Engineer: How does this 93-residue minibinder sit on its target, pyrrolidone-carboxylate peptidase from Eubacterium?

Target: MKTLYVGFKGIHNSSNKLVRNLQGEKYFLTNSFEGLKRDIENLVGEYEQVYMFGLDKALKDSVRIEKCAEKDGERIYTQMQLSGIEECLKNNAIPYSVSHNSTHYLCNEAYFYMLKKMNGHVVFVHIPSTKNLTEEMLQKLVLVFEQKG

Starting design: MPPPDDDPTLEQLSREFRRAEELFARVRRRAGPGGAGAPLRSDSADAREYRRLLRRQVRAQAAAQEDDGLTPAEYEADLYRYFEDSYRRHHGQ

Modelled complex:
Amino acid sequence: MKTLYVGFKGIHNSSNKLVRNLQGEKYFLTNSFEGLKRDIENLVGEYEQVYMFGLDKALKDSVRIEKCAEKDGERIYTQMQLSGIEECLKNNAIPYSVSHNSTHYLCNEAYFYMLKKMNGHVVFVHIPSTKNLTEEMLQKLVLVFEQKG
Amino acid sequence: MPPPDDDPTLEQLSREFRRAEELFARVRRRAGPGGAGAPLRSDSADAREYRRLLRRQVRAQAAAQEDDGLTPAEYEADLYRYFEDSYRRHHGQ
């Protein structure tokens, strides 16, 4: 299974911290609309699945799995099966939810473009900010998302 | 006593972003086809509120990054281009 892990630039960004701790291929997006679009367009390589991460300051000890992104009236749903991820989160005692609404702001744009590029083989997961992302939670998330077949 | 929105949530940022987009479009539409600069220059209440919300967006984006090399001015230009592109897609300009 060839997997890509995607976070956002910024060493103090929790998505950056999580992705830096994962073993595998990594890609970091610019924190602007034009920049992230260009980064995704310039991404080369073939991946069977992509995990994207973004921070949401409203999260304290849980993560949110995003099912879709929406832009200009077009909604694209992940084609990845979530049951395996949900089972791993449960087994590691990480509270989670699944959102059926489009996500927000830069994260929505990044997810939308990546879903289009990867034919839906992408899932986006919102995680707490660095303030709330404890070392224990970080290590649990690493175990969940390091899928070695 | 800092205002409640000194550390805005993703939901607050998203709500204000959509509001800024609405204000941009109103100002831009009133100026017509040659009015691409109106949201930056107009003295209207809508344009002033747009610029206030834009500055909040720029602050939030700048605070989320350290290493991507964008200045506040570059973030401002990025947001302006996004809103202009959105306007043109929805209004055929």

Analyst: All structures and outcomes here are computed, not measured. Binder helix 1 lays L10, L13 and F17 against target Y105, which also hydrogen-bonds with Q57 and Q61 of binder helix 3. Binder helix 4 covers target S32 and F33 and forms salt bridges with target E34 and D72. Each candidate is compared with the parent, the best design so far.

Engineer: Say we put F17→I and E66→Q into the binder. F17 rests on target F33 and Y105, and loop residue E66 grazes target H12. Gain, loss or no real change?

Analyst: A predicted loss, so the parent stays. I17 keeps target Y105 but loses F33, Q66 has no stable contact, and binder R81 loses its salt bridge to target E34. Isoleucine may be too short to span both rings.

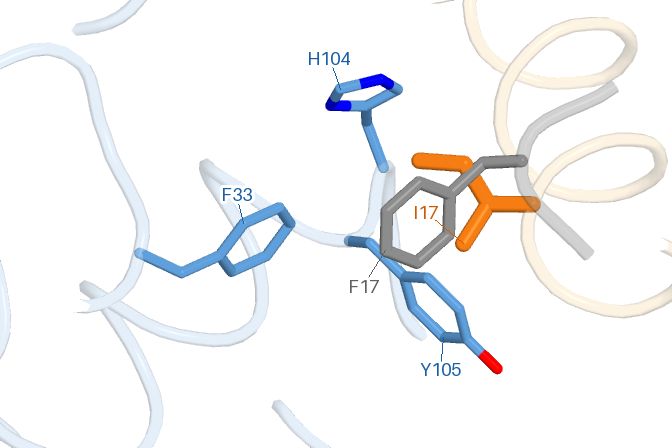
F17→I, with the old side chain gray, the new one orange, and target F33, H104 and Y105 blue. Throughout, dashed lines are the polar contacts of just the one model drawn; only those that persist from model to model count as bonds in the text.

Engineer: Are P8→D and R18→E favourable? Loop residue P8 brushes target K57, and R18 in helix 1 brushes target H104.

Analyst: Yes, favourable in the prediction, and this becomes the parent. D8 remains marginal, while E18 settles against target H104, perhaps because an acid suits histidine better than arginine does. Binder L10, S14 and Q61 gain hydrogen bonds to target D56, H104 and N31 respectively, though binder D7 loses its salt bridge to target K57. Neither edit can take sole credit.

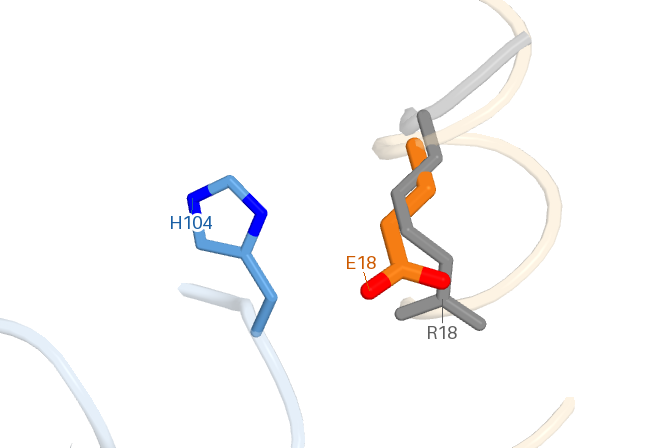
R18→E beside target H104.

Engineer: Is binding preserved with D8→L and Y75→R? D8 skims target K57, and Y75 in helix 4 lies against target S32.

Analyst: No, predicted binding is greatly reduced. The candidate has no reliable placement, so contacts cannot explain why. A flexible, charged arginine may be a poor substitute for the ring.

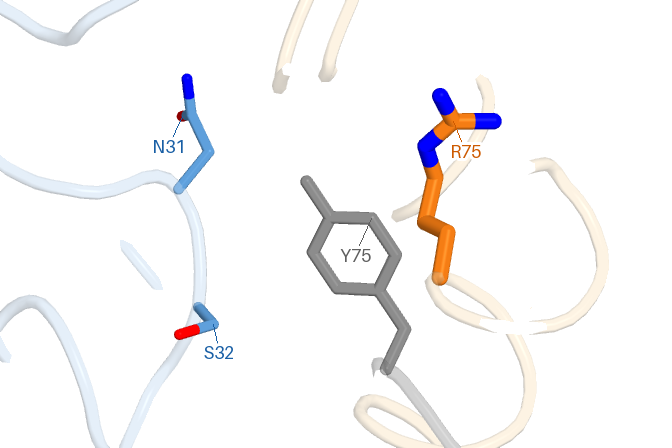
Y75→R near target N31 and S32.

Engineer: Summarise the consequence of D7→E in the loop and R15→A in helix 1. Neither residue holds a lasting target contact in the parent.

Analyst: Reduced predicted binding. Neither replacement engages the target. Binder E66 gains packing on target H12, while binder Q61 loses its bond to target N31 and binder R81 its packing on target E34. Any cause seems indirect.

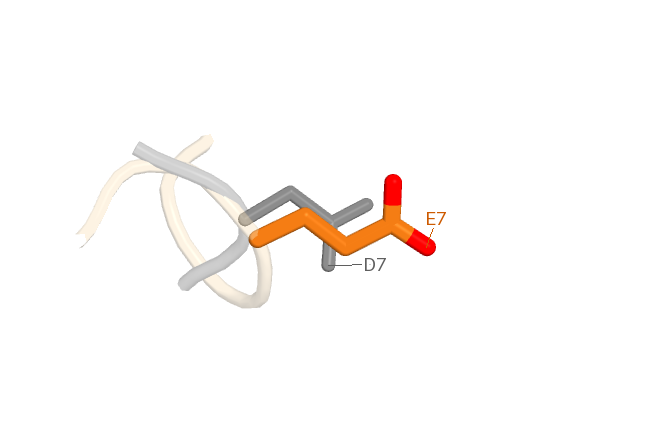
D7→E, with no target residue close enough to draw.

Engineer: Would L13→V and E18→K, both in helix 1, tighten or loosen the grip? L13 touches target Y105, and E18 target H104.

Analyst: Loosen it, by prediction. V13 still meets target Y105, but K18 leaves target H104, and binder Q57 loses target Y105. A positive charge may suit position 18 poorly, as with the original arginine, though the smaller valine could also matter.

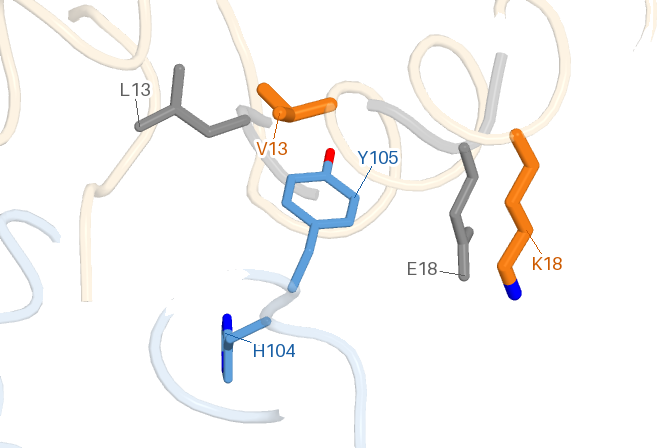
L13→V and E18→K with target H104 and Y105.

Engineer: Suppose helix 4 takes Y82→F and R89→Y. Y82 contacts target F33 and hydrogen-bonds to target E109; R89 pairs with target D72, near target K71. Gain, loss or no change?

Analyst: A large predicted loss, with no dependable bound structure. Removing both the hydroxyl and the positive charge plausibly costs this helix its polar links to those two acids.

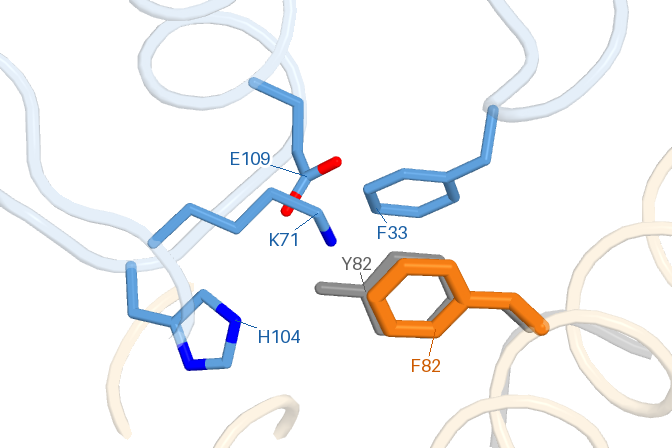
Y82→F laid onto the parent's pose, with target F33, K71 and E109.

Engineer: Do Q61→M and Q65→F favour binding? In helix 3, Q61's backbone bonds to target N31. Loop residue Q65 touches target K9 and N31, bonding to the latter's backbone.

Analyst: No, they are predicted to be unfavourable. M61 only grazes target N31, Y105 and L106, while F65 meets target N31 without a hydrogen bond. Binder L10 and S14 lose their bonds too. This patch appears to prefer polar partners.

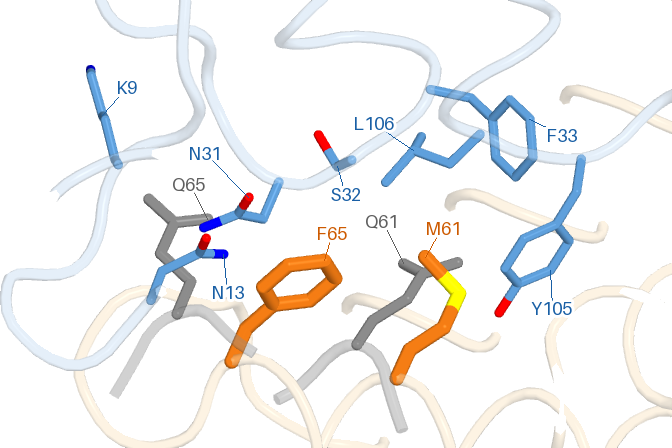
Q61→M and Q65→F among target K9, N31, Y105 and L106.

Engineer: Does binding survive D8→L with E21→A? D8 lightly touches target K57, and E21 in helix 1 has no regular target partner.

Analyst: It is predicted to survive and improve, making this the parent. L8 stays peripheral and A21 makes no steady contact, but binder D6 and Y82 gain hydrogen bonds to target K57 and K71 respectively. The edited residues' contacts don't explain the gain. Tolerance of L8 does suggest that Y75→R drove the earlier loss.

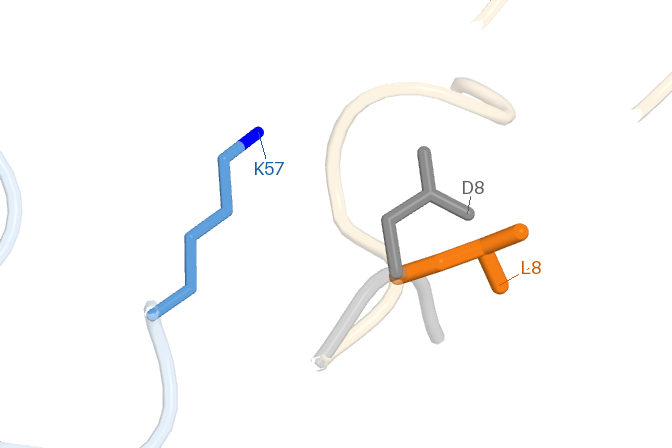
D8→L beside target K57.

Engineer: Sum up L8→E with Y75→I. L8 brushes target K57, and Y75 rests on target S32.

Analyst: Sharply reduced predicted binding, without a trustworthy pose. Hydrophobicity alone may not replace tyrosine at position 75, although the loop edit clouds that reading.

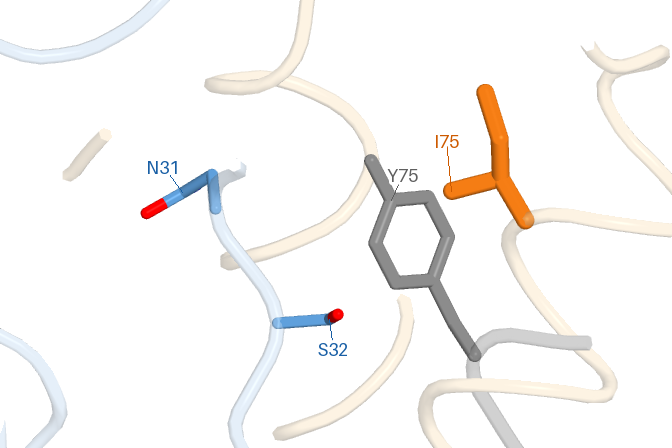
Y75→I laid onto the parent's pose, near target N31 and S32.

Engineer: Would D46→E and Q61→N in helix 3 tighten or loosen the hold? D46 has no steady target contact; Q61 touches target L106 and bonds through its backbone to target N31.

Analyst: They are expected to tighten it, and both carry forward. E46 stays unengaged, while N61 bonds to the backbone of target N31. Binder L70 now meets target S32 and binder Y75 bonds to target Y105, though binder Q65 loses packing on target K9. The shorter amide may allow closer seating, but its effect isn't isolated.

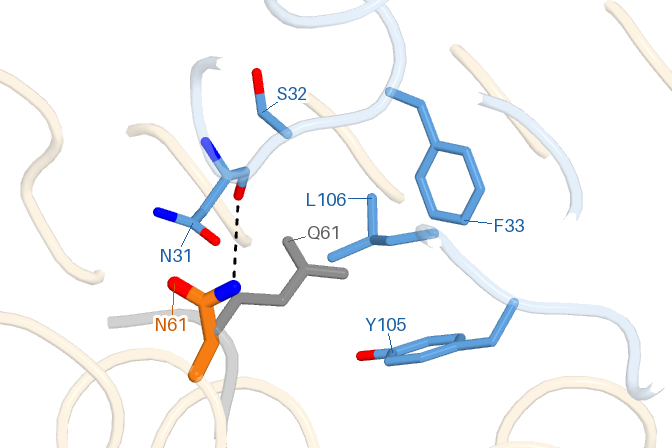
Q61→N with target N31, S32, Y105 and L106.

Engineer: Say we introduce N61→Q and Y75→R. N61 bonds to target N31, while Y75 lies on target S32 and bonds to target Y105. Gain, loss or neither?

Analyst: A large computed loss, and no convincing placement. Both edits alter hydrogen-bonding side chains, so either could be responsible.

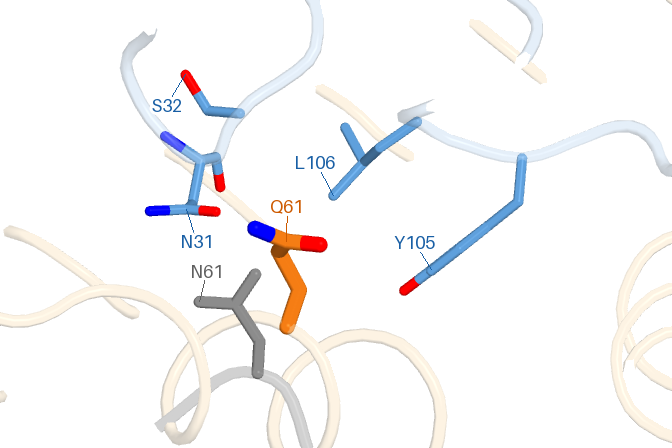
N61→Q laid onto the parent's pose, with target N31, S32 and Y105.

Engineer: Is G37→L with N61→Q favourable? G37 in helix 2 has no stable target contact, and N61 holds the backbone of target N31.

Analyst: No, strongly unfavourable as modelled. L37 stays unengaged, and Q61 merely brushes target N31 and nearby residues. Binder S14 loses its bond to target H104, and binder L70 leaves target S32. Glutamine may be too long here, or replacing glycine may strain the binder.

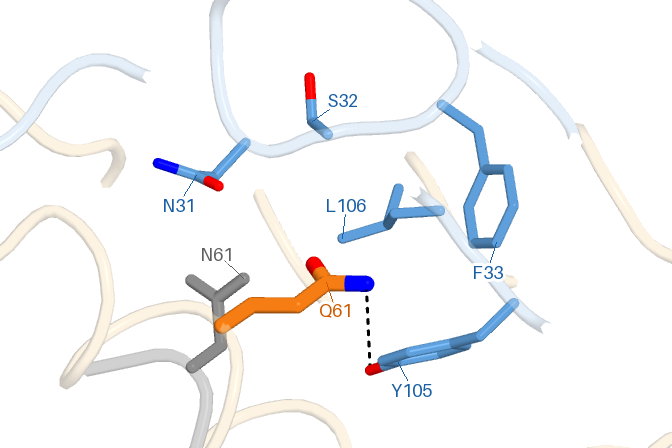
N61→Q among target N31, F33, Y105 and L106.

Engineer: Is binding retained with D5→P and Y75→R? Loop residue D5 has no lasting target partner, while Y75 engages target S32 and Y105.

Analyst: No, predicted binding falls steeply, leaving no reliable pose. Replacing Y75 has now fared badly alongside several different edits, which points to the tyrosine itself.

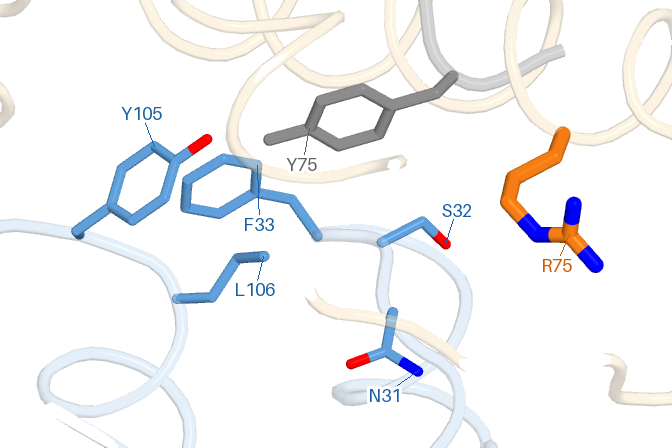
Y75→R laid onto the parent's pose, with target S32, F33 and Y105.

Engineer: Summarise the effect of D68→T and H91→T. Loop residue D68 skims target K9, and H91 in helix 4 makes no steady contact.

Analyst: Much weaker predicted binding. T68 meets target N31 and bonds through its backbone to target S32, while T91 stays unengaged. The binder shifts, however: its T9 leaves target A58, and its L10 loses a bond to target D56 and packing on target T103. The local gains seem to come at those contacts' expense.

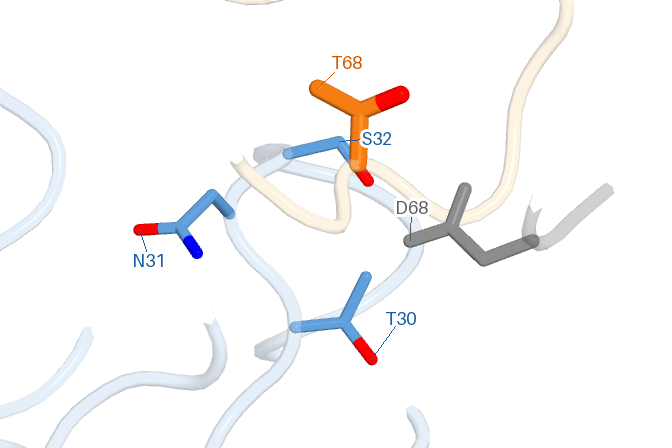
D68→T with the old binder laid onto the new pose, near target T30, N31 and S32.

Engineer: Tighter or looser with D7→E and N61→Q? In this parent, D7 forms a salt bridge with target K57, and N61 bonds to target N31.

Analyst: Far looser in the prediction, with no dependable placement. Each edit keeps the chemistry but adds a methylene, so reach may matter. Suspicion falls on N61→Q, which recurs in large losses, though never alone.

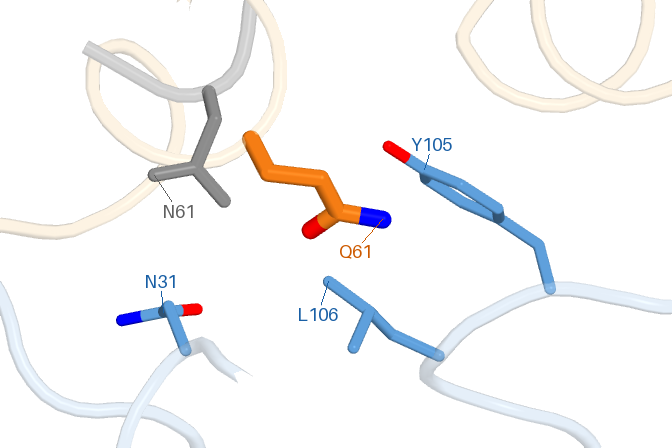
N61→Q laid onto the parent's pose, beside target N31, Y105 and L106.

Engineer: Suppose we make L10→K and Y82→F. L10 nestles among target D56, T103, Y105 and H126. Y82 touches target F33 and bonds to target K71 and E109. Gain, loss or no change?

Analyst: A large predicted loss, with no credible bound arrangement. Lysine would put a charge into a packed site, and phenylalanine lacks the bonding hydroxyl. Either could account for it.

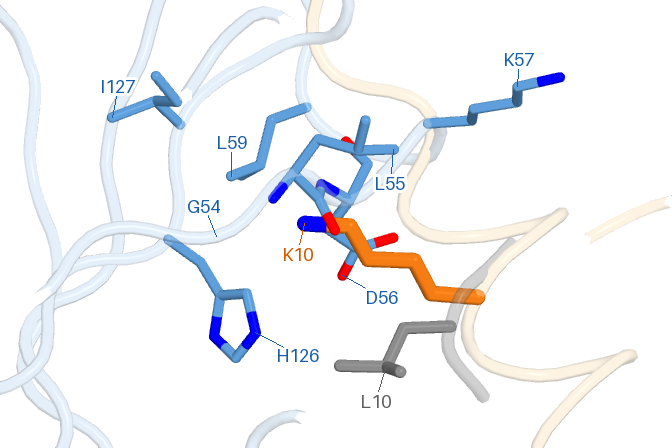
L10→K laid onto the parent's pose, with target D56, K57 and H126.

Engineer: Which design comes out best overall?

Analyst: The one carrying P8→L, R18→E, E21→A, D46→E and Q61→N. It is predicted to bind far better than the start, with a confidently modelled interface.

Final design: MPPPDDDLTLEQLSREFERAAELFARVRRRAGPGGAGAPLRSDSAEAREYRRLLRRQVRANAAAQEDDGLTPAEYEADLYRYFEDSYRRHHGQ

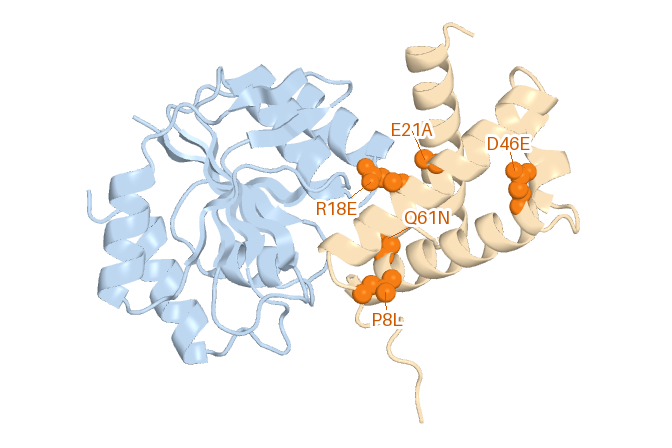
The final complex, with the target pale blue, the binder pale orange and side chains that differ from the start as orange spheres.

Engineer: What does this target want from a binder?

Analyst: The predictions favour hydrophobic cover for target F33 and Y105, supplied by binder L10, L13, F17 and L79, plus tyrosines at binder positions 75 and 82 that both pack and hydrogen-bond. They also favour designs with a short amide at 61 for the backbone of target N31 and an acid at 18 beside target H104. Binder D7, R81 and R89 offer opposite charges to target K57, E34 and D72.

Because the edits come in pairs, these individual preferences remain inferences. The predictions argue against replacing either tyrosine, shrinking the helix 1 hydrophobes, putting positive charge at 10 or 18, lengthening residue 61, or adding loop contacts that displace the rest of the binder.